# Minibinder variants against a protein arginine phosphatase

The target is the low molecular weight protein arginine phosphatase of a Syntrophomonadaceae bacterium.

Target sequence: MKKLLFVCSGNTCRSPMAKVIFQQLLSDKNNINITADSAGLFTSPGLPASDSAIRVMFDMGLDLSSHSSQVINESLMTEADLVLTMTREQRLYLAGQFPKKEYKIFTLGQFIGQTDRDIEDPYGRSLEMYRKSSQEIKEILIKVMNKLLDDKTAD

Starting binder: QPVPFIRDAYNFFQELIDQLKRRAGGNPEAESLAVELEELQARYARGEADAEEVQRLVQQVGEFFRQ

Computed backbone of the complex, before any changes:
Amino acid sequence: MKKLLFVCSGNTCRSPMAKVIFQQLLSDKNNINITADSAGLFTSPGLPASDSAIRVMFDMGLDLSSHSSQVINESLMTEADLVLTMTREQRLYLAGQFPKKEYKIFTLGQFIGQTDRDIEDPYGRSLEMYRKSSQEIKEILIKVMNKLLDDKTAD
Amino acid sequence: QPVPFIRDAYNFFQELIDQLKRRAGGNPEAESLAVELEELQARYARGEADAEEVQRLVQQVGEFFRQ
Repeated sequence: MKKLLFVCSGNTCRSPMAKVIFQQLLSDKNNINITADSAGLFTSPGLPASDSAIRVMFDMGLDLSSHSSQVINESLMTEADLVLTMTREQRLYLAGQFPKKEYKIFTLGQFIGQTDRDIEDPYGRSLEMYRKSSQEIKEILIKVMNKLLDDKTAD
Repeated sequence: QPVPFIRDAYNFFQELIDQLKRRAGGNPEAESLAVELEELQARYARGEADAEEVQRLVQQVGEFFRQ
């Protein structure tokens, strides 16, 4: 069982969207060997996803209305097999906090070989910018899933 | 020791401030937390906020929203 952890600063927008999008992609492939969770660097437990994130996910047929934020911690970092941040700044911060776990921390873009590709923070911008952000996340996550499913190591 | 500046963290603090201000009319706790978080956000932008105070205040804000 491989566990992915998506990370952003607040765990109210980008990382919750990444989680539910990836869960849907796994479901579409009938994959039971990978799970997804999300957390935030500078958040508090129990915050809902932003209204715009909930609306954009709803328009995509995904339910984010029950999301409850959680704070990154040693347990989550230990349990995750792969940690994917939305931006390089978040990756650097997280790697500084958990230096012995840096080997499993990447941005979404880095993991698929697009090292300079960050997911912009849509906060304070239009609903269409949230929609654009979600589509970019989905595009990258399709490649992430294909990379993970193309594991060439024998089971 | 000071928390490194991350633009997204600054923006998230602003999101919390905005939510607190929407509830501040007639709610002294929301008003007080909004002022406190604005002051922390300003210090964070100057490299003057430490991780413990950031964590503590964001936790207090979260507890307010859960009540």

All structures and binding changes described here come from a computational model of the interface, and none is measured.

## E15→K + E63→L

Predicted affinity is essentially unchanged by E15→K + E63→L, and the starting binder remains the parent sequence. In binder helix 1, K15 rests against target Y123 as glutamate did, suggesting that this contact depends more on the side chain's carbon stem than on its charge. In helix 3, L63 only grazes target S44, like E63 before it.

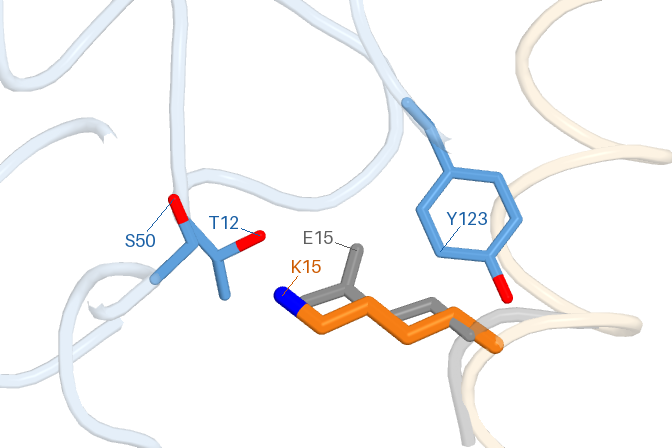
E15→K near target T12, S50 and Y123, with the old side chain gray, the new one orange and target residues blue. Only one of the repeated predictions is pictured each time, with dashes for its possible hydrogen bonds; the discussion ignores those that don't recur across predictions.

## I6→D

The swap I6→D is predicted to diminish binding and is dropped. I6, in the binder's N-terminal loop, lies against target F42 and Y93. With aspartate, the model cannot place the binder reliably. A plausible reason is that this parent sequence relies on I6 to cover those rings, a job poorly suited to a short, charged side chain.

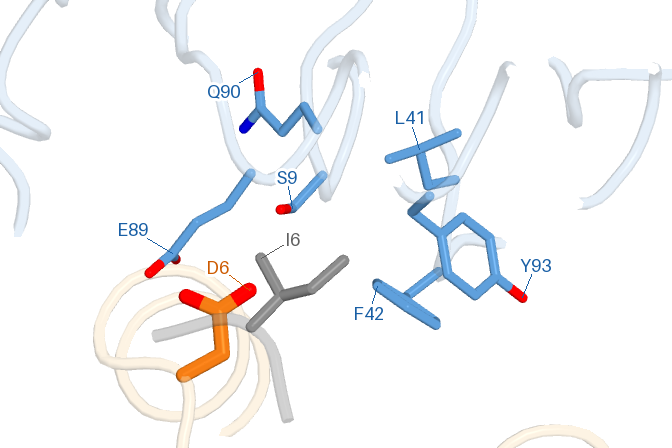
I6→D with target F42, E89, Q90 and Y93.

## D8→E + F13→I

D8→E + F13→I, both in helix 1, ranks level with the parent sequence and is not retained. E8 keeps aspartate's salt bridge to target R14 and hydrogen bond to Q90, and adds a bond to target S9. I13 gives up phenylalanine's contact with target F42. The binder also shifts: its V3 and I6 leave F42, while its F5 meets target L41, E89 and Q90. These gains and losses may cancel.

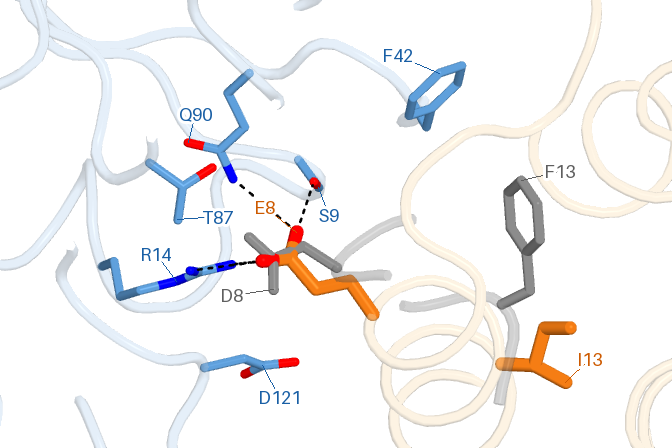
D8→E + F13→I with target S9, R14, F42, Q90 and D121.

## Q19→R

Predicted affinity increases with Q19→R, which enters the parent sequence. The helix 1 glutamine has no lasting contact with the target, whereas arginine lies against target P48 and hydrogen-bonds to its backbone. Arginine's length and hydrogen-bond donors probably let it reach a loop that glutamine cannot hold. Binder E15 also gains a hydrogen bond to target T12.

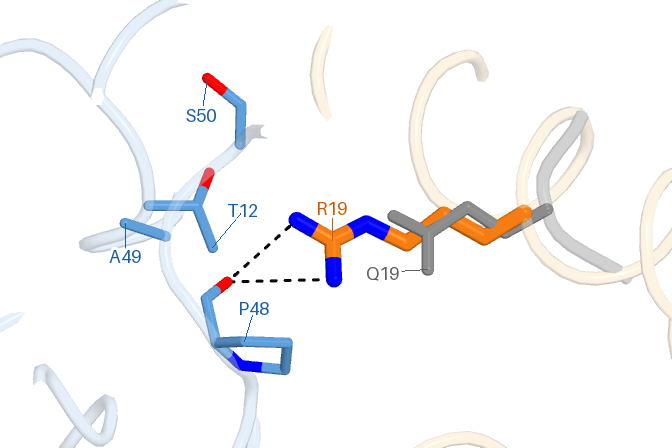
Q19→R with target T12, P48, A49 and S50.

## D8→W

With D8→W, predicted binding is much weaker, and the variant is discarded. Binder D8 pairs with target R14 and hydrogen-bonds to Q90, despite sitting near the like charge of target D121. Tryptophan yields no dependable model of the complex. Since glutamate was tolerated, the likely problem is a lost negative charge, added bulk in a polar site, or both.

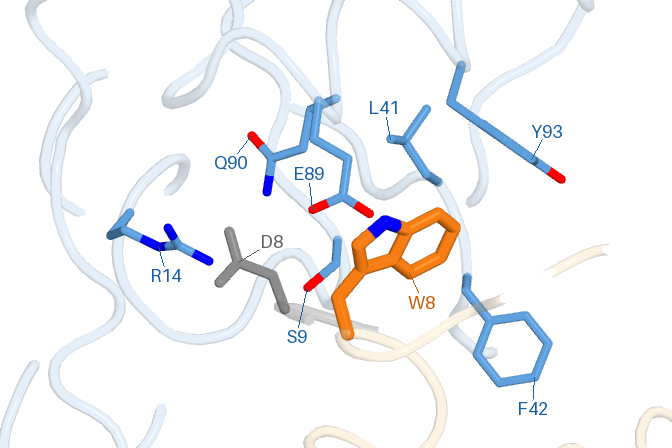
D8→W with target S9, R14, E89 and Q90.

## E15→F

E15→F makes little difference to predicted binding, so E15 stays. Glutamate hydrogen-bonds to target T12 and leans on Y123, while phenylalanine lies against T12, S50 and Y123. Binder L16 now meets target L47 and binder R22 forms a salt bridge with target D51, but binder R19 loses its bond to the target P48 backbone. The new contacts appear only to offset the lost hydrogen bonds.

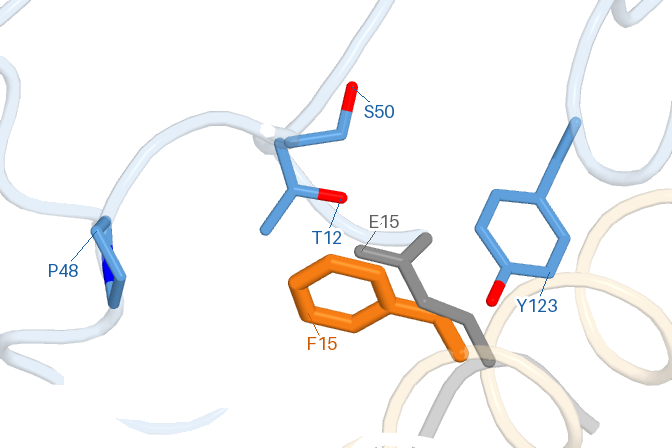
E15→F with target T12, P48, S50 and Y123.

## F12→H

The F12→H variant is less likely to bind, by the model, and is set aside. Histidine keeps this helix 1 position's contacts with target G10, F42 and T43, and adds hydrogen bonds to T43 and the F42 backbone. Binder R66, however, loses its bond to target S44. The new bonds may not repay the cost of stripping water from a polar ring where a nonpolar one sat.

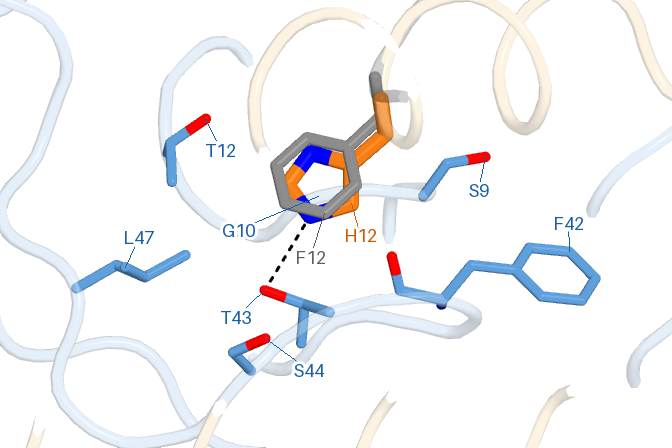
F12→H with target G10, F42, T43 and S44.

## N27→S + E38→R + Q55→H

Together, N27→S + E38→R + Q55→H are predicted to boost binding, and all three are carried forward. Binder positions 27, in a loop, and 38, in helix 2, make no stable target contact before or after. In helix 3, H55 brushes target L41 and Y93, which glutamine did not. So faint a contact does not explain the gain, and no single swap can be credited.

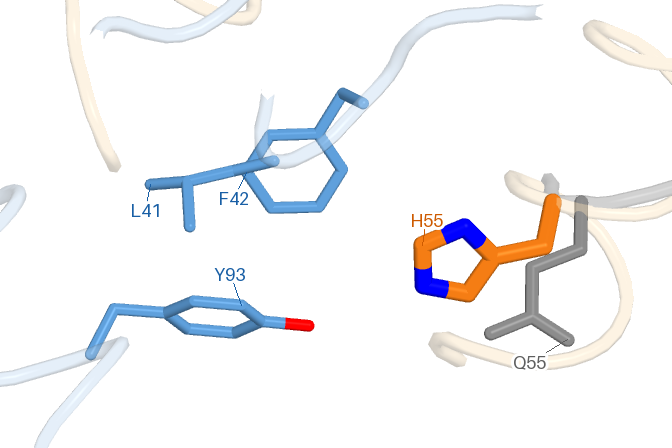
Q55→H with target L41, F42 and Y93.

## E63→Q + R66→Y

Predicted affinity decreases sharply for E63→Q + R66→Y, and neither is kept. Near the end of helix 3, R66 hydrogen-bonds to target S44 and the P45 backbone. Tyrosine instead lies along target G46, L47 and P48, and binder F65 loses its contact with L47. Q63 also lacks glutamate's marginal contact with target S44. The missing arginine bonds are a likely cause, though the swaps are not separated.

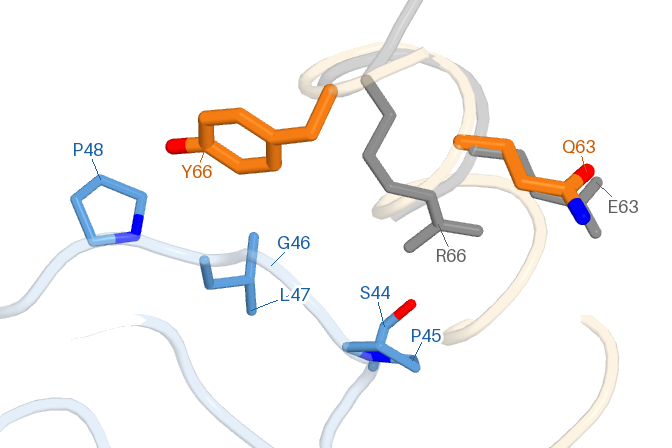
E63→Q + R66→Y with target S44, P45, G46, L47 and P48.

## I6→K + Y44→W + Q59→S

I6→K + Y44→W + Q59→S ranks far lower and is rejected. K6 abandons isoleucine's hold on target F42 and Y93, and binder A9 also leaves F42. Binder F5 moves onto both rings, and W44 in binder helix 2 meets F42 more fully than tyrosine did, evidently without compensating. S59 in helix 3 skims target S44, as glutamine did. Losing I6 may again matter, but the other swaps could contribute.

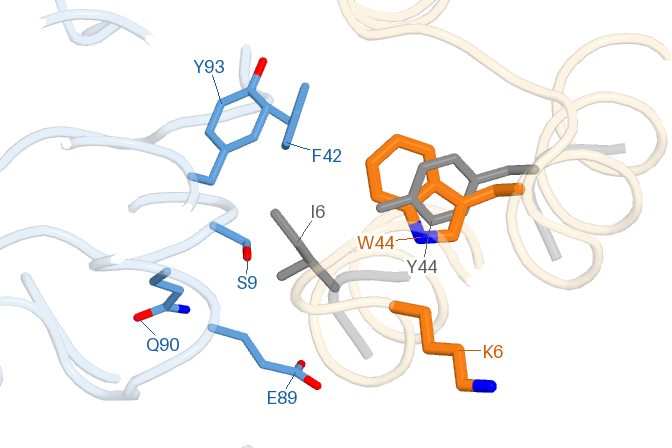
I6→K + Y44→W with target F42, E89, Q90 and Y93.

## F5→Y + R66→Y

Predicted binding is weaker with F5→Y + R66→Y, so the parent sequence stands. Neither aromatic at binder loop position 5 holds a steady target contact. Y66 again trades the hydrogen bonds to target S44 and P45 for packing along G46, L47 and P48. The repeated decline suggests that this target loop is better served by arginine's donors, although R66→Y is not tested alone.

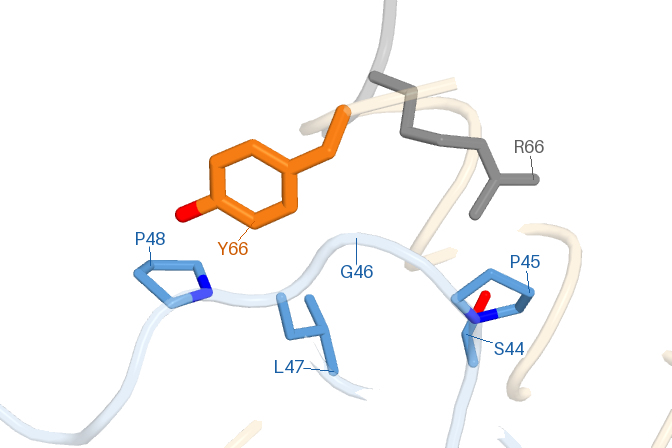
R66→Y with target S44, P45, G46, L47 and P48.

## I6→N

On its own, I6→N is predicted to diminish binding greatly and is not adopted. Asparagine loses isoleucine's contacts with target F42 and Y93 and scarcely reaches E89. A new bond from binder Q59 to the target T43 backbone does not make up for this. Because asparagine is neutral, the result points to lost nonpolar coverage in this parent sequence, more than to charge.

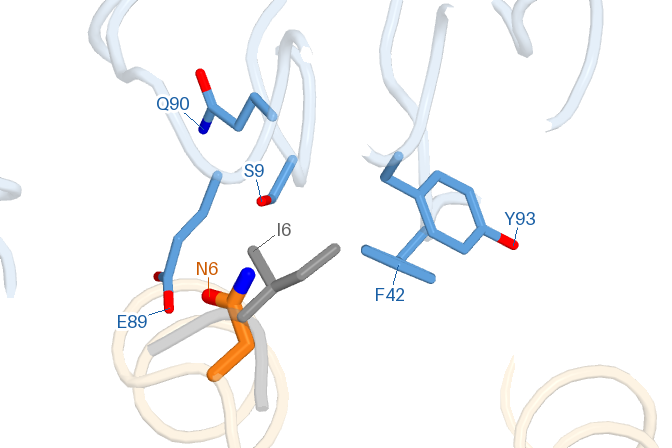
I6→N with target F42, E89, Q90 and Y93.

## Q14→F

Q14→F leaves predicted affinity about where it was, and glutamine is retained. In binder helix 1, phenylalanine settles against target Y123, which glutamine only skirts. Binder F12 also gains contact with target T12, and binder Q59 bonds to the target T43 backbone. The contacts do not reveal why these additions bring no benefit.

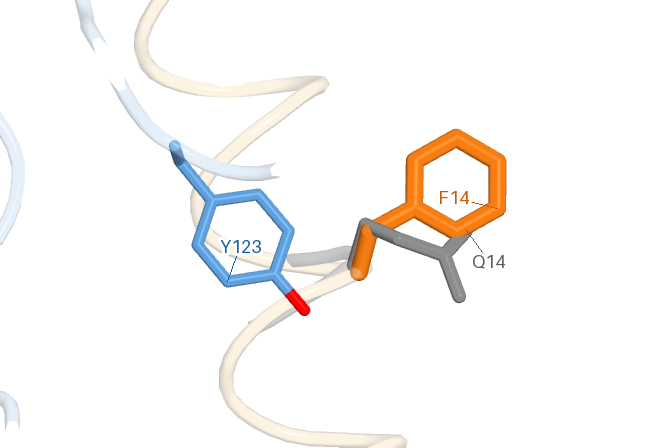
Q14→F beside target Y123.

## V3→L + A9→L

V3→L + A9→L ranks higher and becomes the parent sequence. V3, in the binder's N-terminal loop, no longer has a persistent target contact, but the longer leucine reaches target F42 and Y93. L9 in helix 1 meets F42, as alanine did, with a larger nonpolar side chain, while binder I6 withdraws from that ring. Better burial of the target's aromatics is a reasonable explanation for the pair's effect.

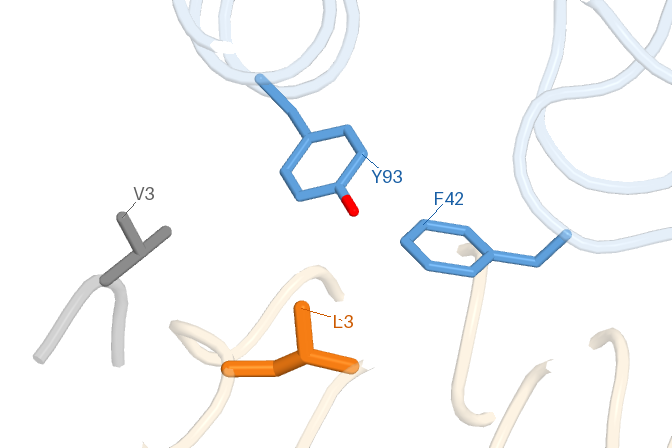
V3→L with target F42 and Y93, the old binder superposed on the new pose.

## L3→T + F12→L + H55→I

By the model, L3→T + F12→L + H55→I is much less likely to bind, and it goes no further. T3 loses leucine's contacts with target F42 and Y93. L12 still touches target G10 and F42 but no longer T43, while I55 rests on F42 as histidine now does. Binder F5 moves onto F42, and binder Q59 loses a hydrogen bond to target S44. Reduced packing at positions 3 and 12 may be responsible, in unknown shares.

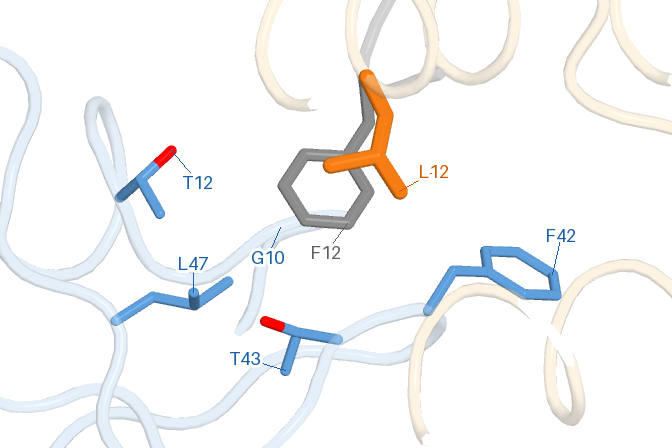
F12→L with target G10, T12, F42 and T43.

## L9→Y + N11→F

L9→Y + N11→F brings a large decrease in predicted affinity and is left out. In helix 1 of the parent sequence, L9 sits against target F42 and N11 hydrogen-bonds to target D121. The variant has no reliable bound arrangement, so its contacts cannot be read. Tyrosine may be too large beside F42, and phenylalanine cannot donate a hydrogen bond to D121; either could explain the drop.

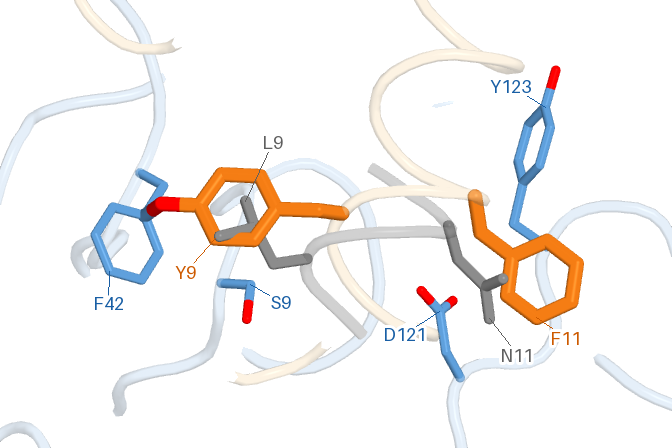
L9→Y + N11→F with target S9, F42, D121 and Y123.

## I6→D + V58→I

Predicted binding is stronger with I6→D + V58→I, and both swaps are kept. In helix 3, valine touches only target T43, while the larger isoleucine spans F42, T43 and S44. D6 gives up isoleucine's packing against target E89 and Y93 and lies just within reach of E89 and Q90. I6→D alone lowered predicted binding earlier, but binder L3 now covers F42 and Y93, which may make I6 dispensable. The extra packing by I58 could supply the gain, though neither swap is isolated here.

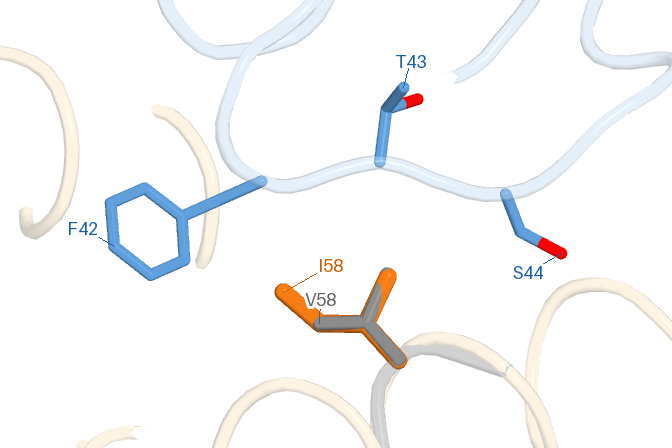
V58→I with target F42, T43 and S44.

## The resulting design

The best design carries V3→L + I6→D + A9→L + Q19→R + N27→S + E38→R + Q55→H + V58→I. Its predicted binding is far stronger than the starting binder's, and its interface is modelled with confidence.

Final binder: QPLPFDRDLYNFFQELIDRLKRRAGGSPEAESLAVELRELQARYARGEADAEEVHRLIQQVGEFFRQ

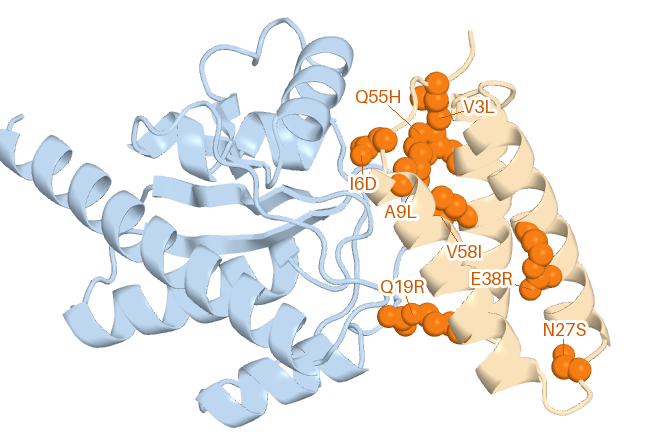
The whole final complex, with the target pale blue, the binder pale orange and side chains that differ from the start as orange spheres.

## What the predictions favor

The predictions favor largely nonpolar packing around target F42, supplied by binder L3, L9, F12, V54, H55 and I58, with L3 also covering target Y93. Position 12 does best with phenylalanine, ahead of histidine and of a variant containing leucine. Polar residues at position 6 fare poorly while I6 covers F42 and Y93, and aspartate is accepted only in a design that also has L3, L9 and I58.

Around this patch, the model prefers matched polar groups: an acid at binder position 8 for target R14 and Q90, and a donor such as N11 for target D121. Arginines at binder positions 19 and 66 reach the backbone of target P48 and P45. Binder Q59 and R66 bond to target S44, and binder F65 rests on target L47. Binder Q14, E15 and D18 meet target Y123, where aromatics at 14 or 15 offer no predicted advantage.

The predictions argue against leaving F42 and Y93 uncovered, and against putting bulky aromatics in place of the hydrogen-bonding side chains at binder positions 8, 11 and 66, although the evidence for the last two comes only from combined swaps.